Side-chain replacements in an antibody Fv directed at a Streptomyces ANTAR domain protein

The target was an ANTAR domain-containing protein from Streptomyces, with this sequence: MTSEADTTQQLSQHPAPPETSMNTVLRLEDENLQLKEAVRSHAVVDQAIGVILAVGQLTPDQGWDVLRSTSQNTNIKLRHVAELIVDWARTGRLPTEIRSQLEHQLGVDRRRE

The starting binder was an antibody Fv, with these heavy and light chains: VH: DVQLQESGPSLVKPSQTLSLTCSVTGDSITDDYWSWIRKFPGNRLEYMGFVYDERYISYNPSLKSRISITRDTSKNQYYLDLNSVTTEDTATYYCANSHLKYWGQGTLVTVSA VL: DIVLTQSPATLSVTPGNSVSLSCRASQSIGKALHWYQQKSHESPRLLIKYANKLASGIPSRFSGSGSGTDFTLSINSVETEDFGMYFCQQTPYWSYTFGGGTKLEIK

A model of the two together, with the target as the first chain:
Amino acid sequence: MTSEADTTQQLSQHPAPPETSMNTVLRLEDENLQLKEAVRSHAVVDQAIGVILAVGQLTPDQGWDVLRSTSQNTNIKLRHVAELIVDWARTGRLPTEIRSQLEHQLGVDRRRE
Amino acid sequence: DVQLQESGPSLVKPSQTLSLTCSVTGDSITDDYWSWIRKFPGNRLEYMGFVYDERYISYNPSLKSRISITRDTSKNQYYLDLNSVTTEDTATYYCANSHLKYWGQGTLVTVSA
Amino acid sequence: DIVLTQSPATLSVTPGNSVSLSCRASQSIGKALHWYQQKSHESPRLLIKYANKLASGIPSRFSGSGSGTDFTLSINSVETEDFGMYFCQQTPYWSYTFGGGTKLEIK
């Protein structure tokens, strides 16, 4: 039975608004791009935590606390601090304010445990 | 520019759960962690907690047994649930970003019989 | 927990005069102390971050100072739009403790 295919062809020949179908595609593409960016953002934060764990010999929860506190006390967005820390792992370069705060937070977290 | 908007009921009965939604526009909630703050009659502010994701959530110890903060990245929203409310939970509730620079307009929630 | 004590609780001032508001922390918090203004029926607004860094869009008549346990918010030549509540807040500890506030009102 081809009734759904025939119905679809009939509905397709009805003045179905191509703009409506195109609007749906554009919306889904935008949602897809937003979800991909969300995955990338979490990956870089997780990578930064990994760098912090290695440097400070910390647990993941402690590494998160260090990252968050560094972001808070420098007033720099969490993702951006994470990006700078990941780049630092490769290049050895970290802005002085960020490095100072990171080192302070590593000292504070070690004393807490 | 980042904009936050609280929504939810303005009246809750004692012993029920207070549930609020924060809708965020102008930024993705995946790039940061997000806060709930409340202001009591008499102008005292209390930081309630934050959510980054399912792994990194933190609550004010005074609320820890009653509070839940969750998020839905597909809607770019995060939520407050406060269980077992009493009249002492009457307050204006605010959502805000991690650095407390961007705040919602606040919503008054009254707890009364 | 860190306790932030703000004084005075209420400060009456004639527009044009200058004032200073105090915030004292129960333990040293370095410079991680932030100031907020809240006018009637508005959300809190960040004025000063990290003790002395003026937030974007805040008039230069506002300034902050202090470190350790003693912090001051100064307002030079108070304007009528400045009346309202002022809160200090700390961030080195996760609790983000707020002070009890100082009400600035017209004399």

Residues are numbered sequentially along each chain, not by an antibody convention. All structures and binding outcomes here were computed, and none was measured.

The site was mostly helical. Target Val45, Ile49, Trp64 and Leu78 formed a hydrophobic patch, met by heavy-chain Tyr33, Phe50, Tyr52 and Tyr56. Heavy-chain Asp27 and Asp31 reached a target loop carrying Lys77 and Arg79. Heavy-chain His99 and the light chain met the target's polar stretch from Arg68 to Asn75. Each design was made from the running best, initially the starting Fv, and compared with it.

Following heavy-chain Glu54→Thr, predicted affinity for the target decreased. Neither side chain at this CDR-H2 position made steady contact, so local contacts did not explain the result. Elsewhere, some contacts formed, but heavy-chain Thr30 lost target Ala38 and Ser41, and heavy-chain Asp31 lost its salt bridge to target Lys77. The replacement was dropped.

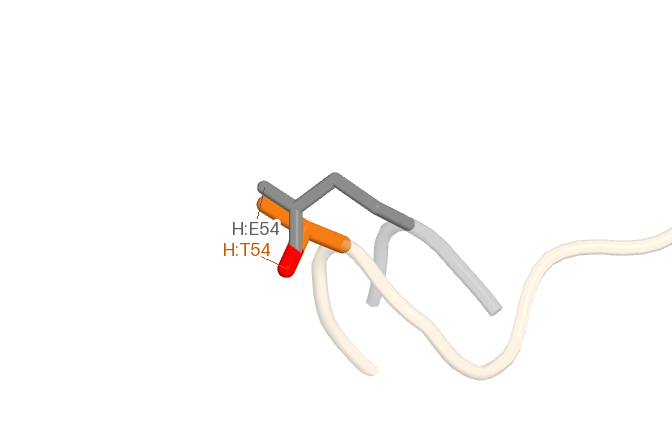
Heavy-chain Glu54→Thr, with the old side chain gray and the new one orange; target residues, blue in these close-ups, are too distant to appear. Dashes in these pictures mark polar contacts in a single prediction; only those that persist from model to model count as bonds in the text.

In the design with heavy-chain Thr30→Ile and Tyr56→Leu and light-chain Tyr50→Met, the modelled hold on the target was weaker. Heavy-chain Thr30 had touched target Ala38 and Ser41, heavy-chain Tyr56 target Ile49 and Trp64, and light-chain Tyr50 target Asn73. Removing two packed rings may have been costly, but the binder could not be placed reliably, leaving the new contacts unknown. None was kept.

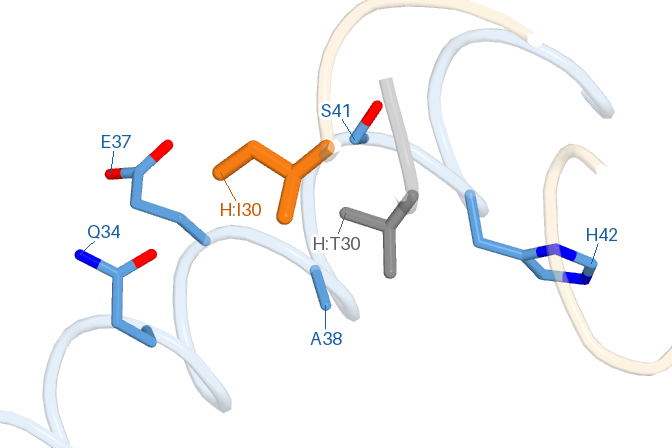
Heavy-chain Thr30→Ile near target Glu37, Ala38 and Ser41.

With heavy-chain Phe50→Asp, Tyr56→Val and His99→Thr, predicted binding strength seemed far lower than for the running best. Both aromatic residues had rested on target Trp64, while the CDR-H3 histidine had engaged target Ser71, Gln72 and Asn75. No dependable pose emerged. Smaller side chains, one of them charged, plausibly covered the hydrophobic patch poorly, and the design was discarded.

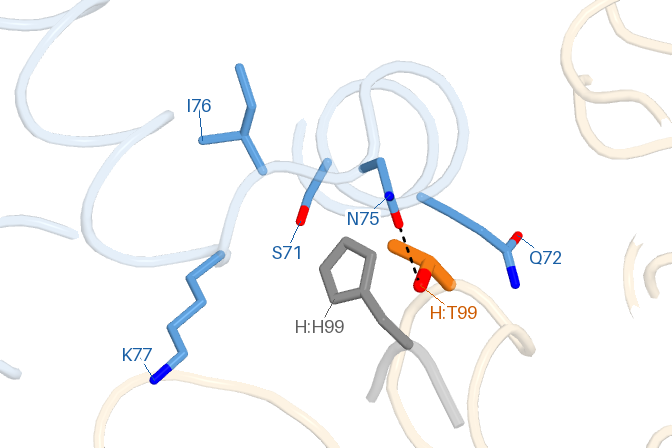
Heavy-chain His99→Thr near target Ser71, Gln72 and Asn75.

For light-chain Tyr96→Glu, the computed interface was likely better than that of the running best. The CDR-L3 tyrosine had hydrogen-bonded to target Arg68 and Gln72; glutamate instead formed a salt bridge with that arginine. Pairing its positive charge probably drove the gain, perhaps helped by new contacts from heavy-chain His99 to target Ser71, Asn75 and Ile76. This design became the running best.

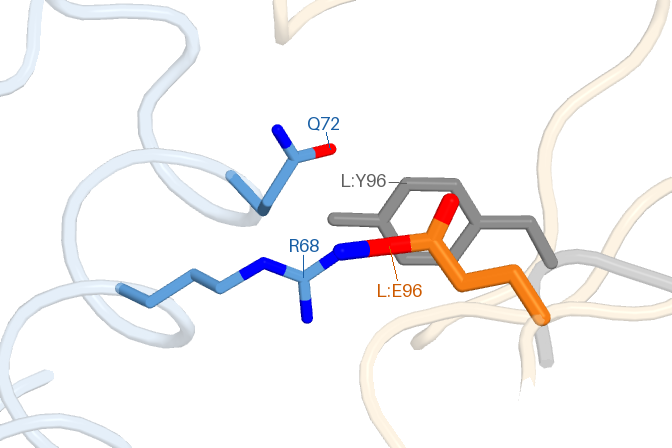
Light-chain Tyr96→Glu beside target Arg68 and Gln72.

After heavy-chain Asp31→Asn and Tyr33→Gly and light-chain Glu96→Met, predicted affinity fell sharply. The two acids had paired with target Arg79 and Arg68, respectively, and the tyrosine had packed on target Trp64 and Arg68. The new pose was too uncertain to read. Losing two charge pairs and a ring could explain the fall, though their shares were inseparable. All were discarded.

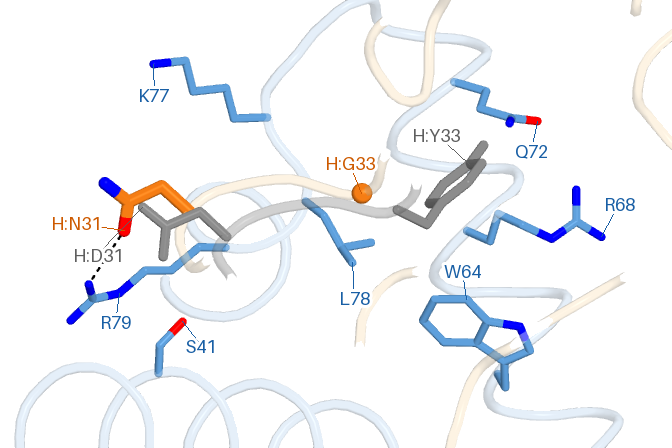
Heavy-chain Asp31→Asn and Tyr33→Gly with target Trp64, Arg68 and Arg79.

In the design combining heavy-chain Asp31→Asn with light-chain Lys49→Gly and Thr91→Ile, the predicted hold was weaker. Asparagine hydrogen-bonded to target Arg79 but could not retain the salt bridge. Glycine gave up the framework lysine's contacts with target Gln72 and Asn75. Isoleucine packed on target Gln72, which threonine had only grazed, but apparently did not compensate. The running best stood.

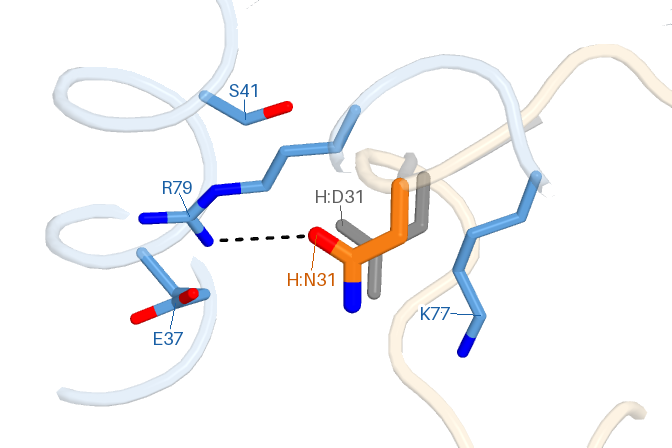
Heavy-chain Asp31→Asn near target Glu37, Ser41, Lys77 and Arg79.

Modelled binding strength with heavy-chain Phe50→Gln, Asp53→Tyr and His99→Ser was far below that of the running best. The pose shifted. Glutamine kept contact with target Arg68 but lost Trp64, and serine retained only target Asn75 among the histidine's partners. These losses seemingly outweighed the new tyrosine's hydrogen bond to target Asp46. Nothing was carried forward.

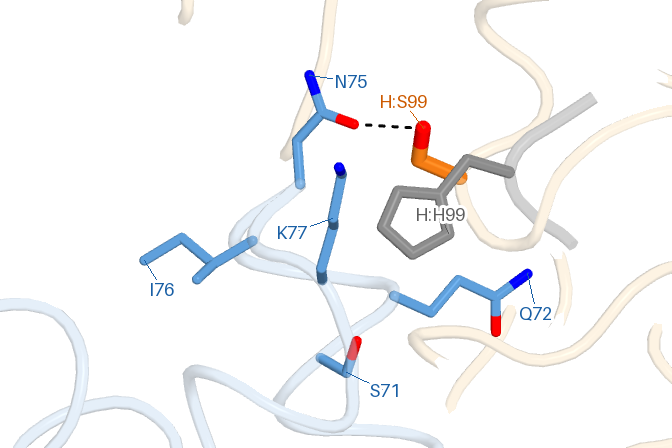
Heavy-chain His99→Ser beside target Ser71, Gln72, Asn75 and Ile76.

With heavy-chain Asp27→Ala, Thr30→Gln and Ser98→Val, the predicted interface was likely much worse. The aspartate had formed a salt bridge with target Lys77, which alanine cannot do. The threonine and serine had made backbone hydrogen bonds to target Ser41 and Gln72, which larger side chains might have disturbed. Without a trustworthy pose the cause remained open, and the design was dropped.

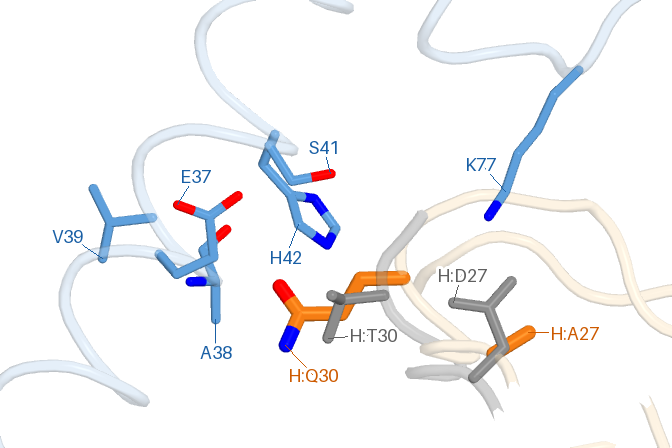
Heavy-chain Thr30→Gln and Asp27→Ala, laid onto the earlier pose, near target Ala38, Ser41 and Lys77.

Following heavy-chain Arg55→Glu and Ser98→Ala and light-chain Trp94→Arg, computed affinity increased. The new arginine formed a salt bridge with target Asp65, where tryptophan had had no steady partner. Glutamate gave up a salt bridge to target Asp46, now a nearby like charge, but packed against and hydrogen-bonded to target His42. Alanine preserved the backbone bond to target Gln72. Heavy-chain Asp31 and Asp32 also gained hydrogen bonds to the target backbone at Arg79 and Leu78. No single replacement could be credited, and all three entered the running best.

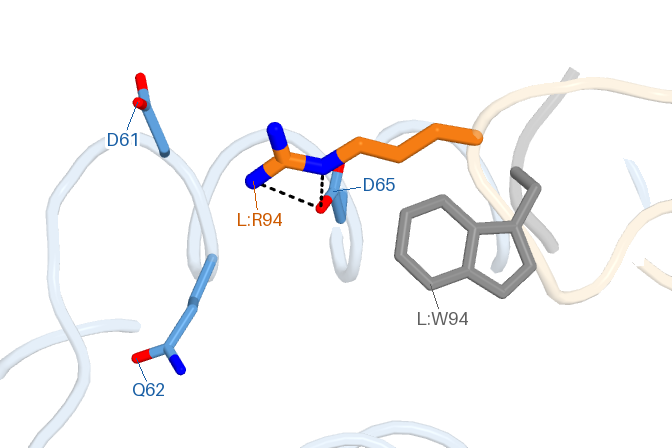
Light-chain Trp94→Arg near target Asp61, Gln62 and Asp65, with the old binder laid onto the new pose.

With light-chain Tyr50→Trp, Tyr93→Lys and Glu96→Asp, the modelled hold was about unchanged. Tryptophan still packed on target Asn73 and touched Gln101, though without the tyrosine's hydrogen bond. Position 93 exchanged target Arg112 for Asp65. Aspartate preserved the salt bridge to target Arg68, suggesting that charge mattered more than length there. The running best was retained.

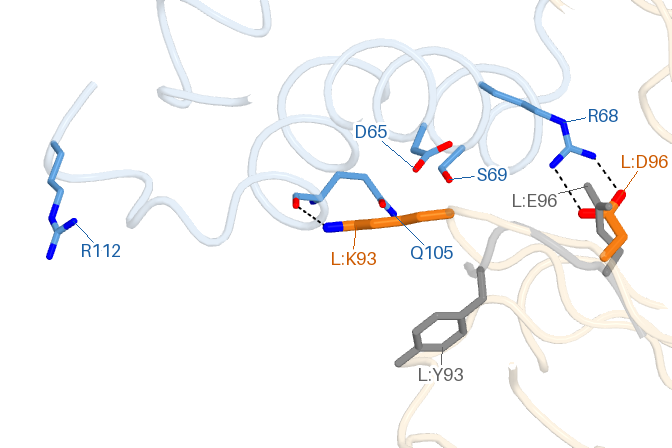
Light-chain Tyr93→Lys and Glu96→Asp with target Asp65, Arg68 and Arg112.

Predicted binding strength for heavy-chain Ser58→His seemed level with the running best. Neither residue touched the target consistently, so this CDR-H2 position probably lay outside the working interface. The serine stayed.

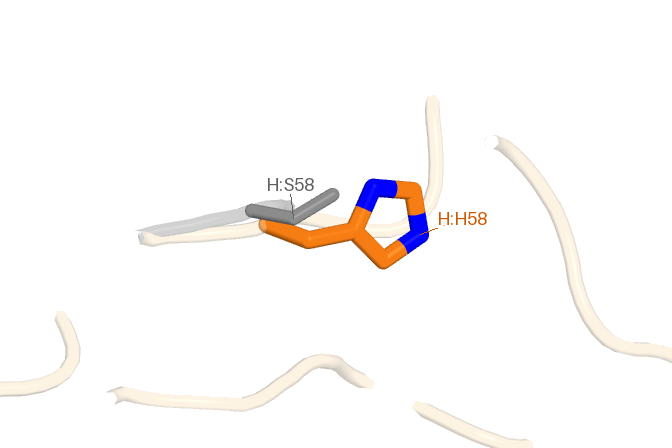
Heavy-chain Ser58→His, with no target residue close enough to draw.

For heavy-chain Tyr33→Asn and Tyr56→Arg with light-chain Tyr50→Phe, the computed interface was likely far worse. Asparagine hardly reached target Arg68 and Leu78 and lost the hydrogen bond to Gln72. Arginine formed a salt bridge with target Asp46 but lost packing on His42 and Ile49. Phenylalanine lacked the hydroxyl that had bonded to target Gln101. The added charge pair apparently could not offset these losses, and the design was dropped.

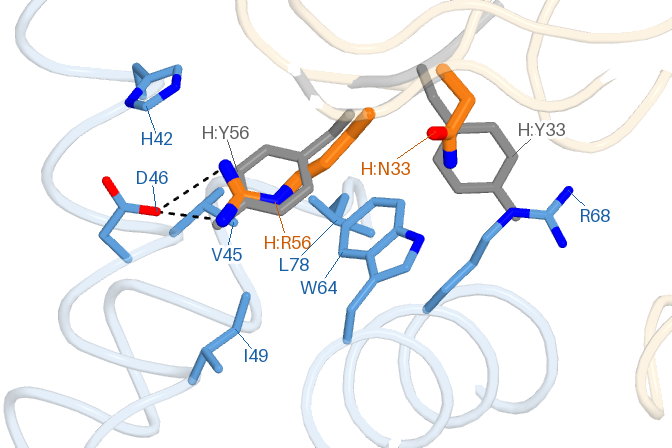
Heavy-chain Tyr56→Arg and Tyr33→Asn with target Asp46, Ile49, Trp64, Arg68 and Leu78.

After heavy-chain Thr30→Phe and Asp32→Glu and light-chain Arg94→Leu, predicted affinity decreased. Phenylalanine added packing on target Glu37 and Ala38, and glutamate kept the aspartate's contacts with target Lys77 and Leu78. Leucine lost target Asp65, while heavy-chain Asp31 switched its salt bridge from target Arg79 to Lys77. Which change mattered was unclear, and none was kept.

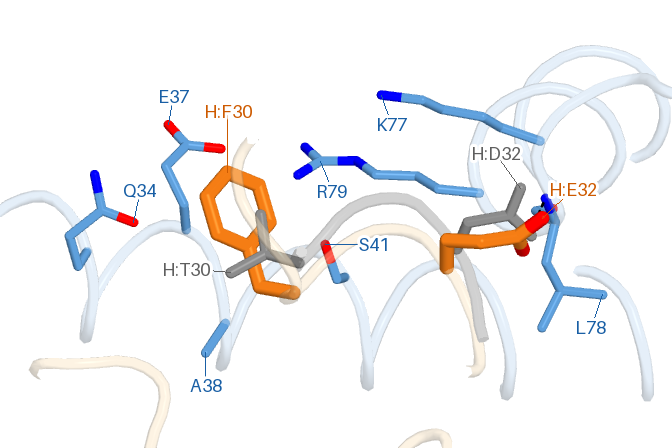
Heavy-chain Thr30→Phe and Asp32→Glu near target Glu37, Ala38, Lys77 and Leu78.

In the design with heavy-chain Asp27→Lys, Thr30→Arg and Tyr56→Arg, the expected hold was much weaker. Positions 27 and 30 lost their contacts with target Lys77 and Ser41, and neighbouring heavy-chain Asp31 and Asp32 lost some of theirs. Positive charges in CDR-H1 were probably unwelcome beside the target's basic loop. Arginine at 56 again paired with target Asp46 but covered less of the hydrophobic patch. The running best stood.

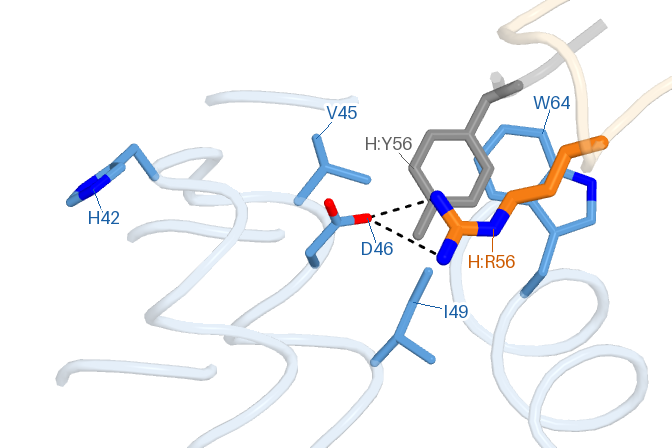
Heavy-chain Tyr56→Arg with target His42, Val45, Asp46, Ile49 and Trp64.

Computed binding strength with light-chain Lys53→Arg was roughly level with the running best. The CDR-L2 lysine had lacked a steady partner, whereas arginine reached target Glu97 through a salt bridge and Asn73 through its backbone. Such bonds may gain little at an interface's edge, where water competes for them. The lysine stayed.

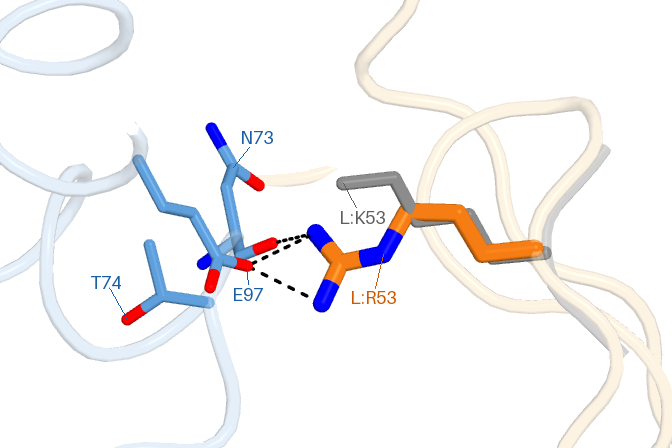
Light-chain Lys53→Arg near target Asn73, Thr74 and Glu97.

For heavy-chain Asp32→Leu, the predicted interface was likely far worse than that of the running best. Aspartate had packed on target Lys77 and hydrogen-bonded to the backbone of Leu78. Leucine is similar in size, but its side chain cannot hydrogen-bond, and the model found no reliable placement. Since this replacement came alone, it pointed directly to a need for polar, probably acidic, chemistry here. It was discarded.

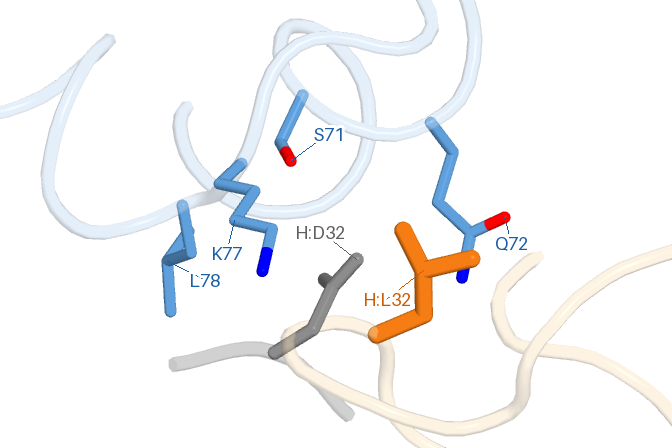
Heavy-chain Asp32→Leu near target Lys77 and Leu78.

Following heavy-chain Asp27→His and light-chain Gly30→Phe and Glu96→Gln, modelled affinity dropped steeply. The acids had paired with target Lys77 and Arg68, respectively, while the CDR-L1 glycine had made no steady contact. The pose was unresolved. Losing both negative charges was a plausible cause, although the added bulk could not be excluded. None was retained.

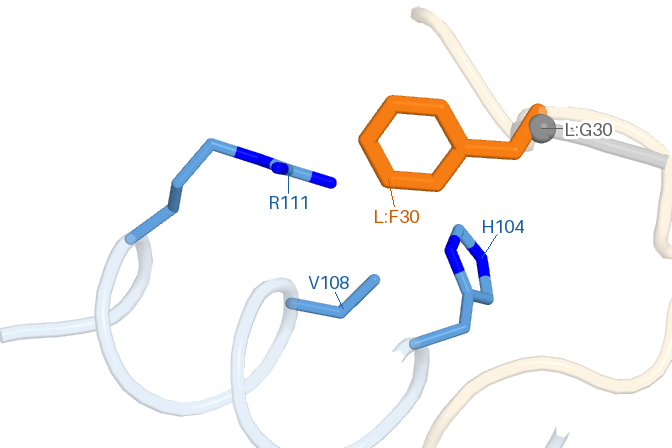
Light-chain Gly30→Phe, laid onto the earlier pose, near target His104, Val108 and Arg111.

In the design with heavy-chain Tyr33→Trp and Tyr52→Phe and light-chain Arg94→Lys, the predicted hold was stronger. Tryptophan lost the hydrogen bond to target Gln72 but packed across Arg68, Ser71, Gln72 and Leu78. Phenylalanine gave up a bond to the backbone of target Ser41 and extended its packing to His42 and Trp64. Lysine made no steady contact, so the salt bridge to target Asp65 was evidently dispensable here. Broader aromatic packing was the likeliest explanation, though no replacement was isolated. All three were kept.

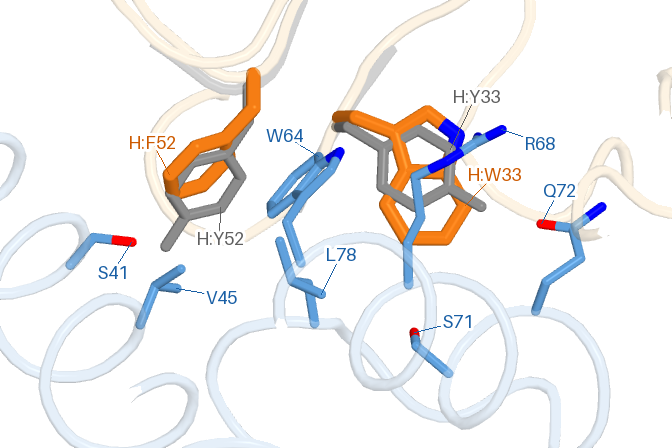
Heavy-chain Tyr52→Phe and Tyr33→Trp with target Val45, Trp64, Arg68, Gln72 and Leu78.

That design was the best overall, with a confidently modelled interface and far better predicted binding than the start. It carried heavy-chain Tyr33→Trp, Tyr52→Phe, Arg55→Glu and Ser98→Ala, and light-chain Trp94→Lys and Tyr96→Glu.

Its sequences were: VH: DVQLQESGPSLVKPSQTLSLTCSVTGDSITDDWWSWIRKFPGNRLEYMGFVFDEEYISYNPSLKSRISITRDTSKNQYYLDLNSVTTEDTATYYCANAHLKYWGQGTLVTVSA VL: DIVLTQSPATLSVTPGNSVSLSCRASQSIGKALHWYQQKSHESPRLLIKYANKLASGIPSRFSGSGSGTDFTLSINSVETEDFGMYFCQQTPYKSETFGGGTKLEIK

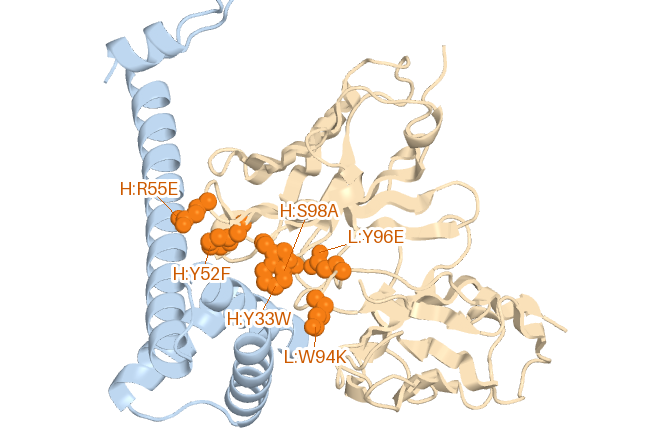
The final complex, with the target pale blue, the binder pale orange and side chains that differ from the start as orange spheres.

For this target, the predictions favored aromatic side chains at heavy-chain 33, 50, 52 and 56, covering target Val45, Ile49, Trp64, Leu78 and the neighbouring Arg68. Around them they favored acids: light-chain 96 against target Arg68, and heavy-chain 27, 31 and 32 along the target loop from Lys77 to Arg79. Heavy-chain His99 supplied hydrogen bonds and packing between target Ser71 and Ile76. Single replacements supported the acids at light-chain 96 and heavy-chain 32; the other preferences rested on combined changes.

The predictions disfavored designs that swapped those rings for non-aromatic residues, removed those acids, shrank heavy-chain His99 or added positive charge to CDR-H1. Designs that replaced heavy-chain Thr30 with something larger also fared worse, as did the one replacing heavy-chain Glu54 despite its lack of contacts. An extra salt bridge at the edge, as from light-chain 53, brought no clear predicted benefit. What the predictions favored most consistently was a broad aromatic core, bordered by carboxylates facing the target's basic residues.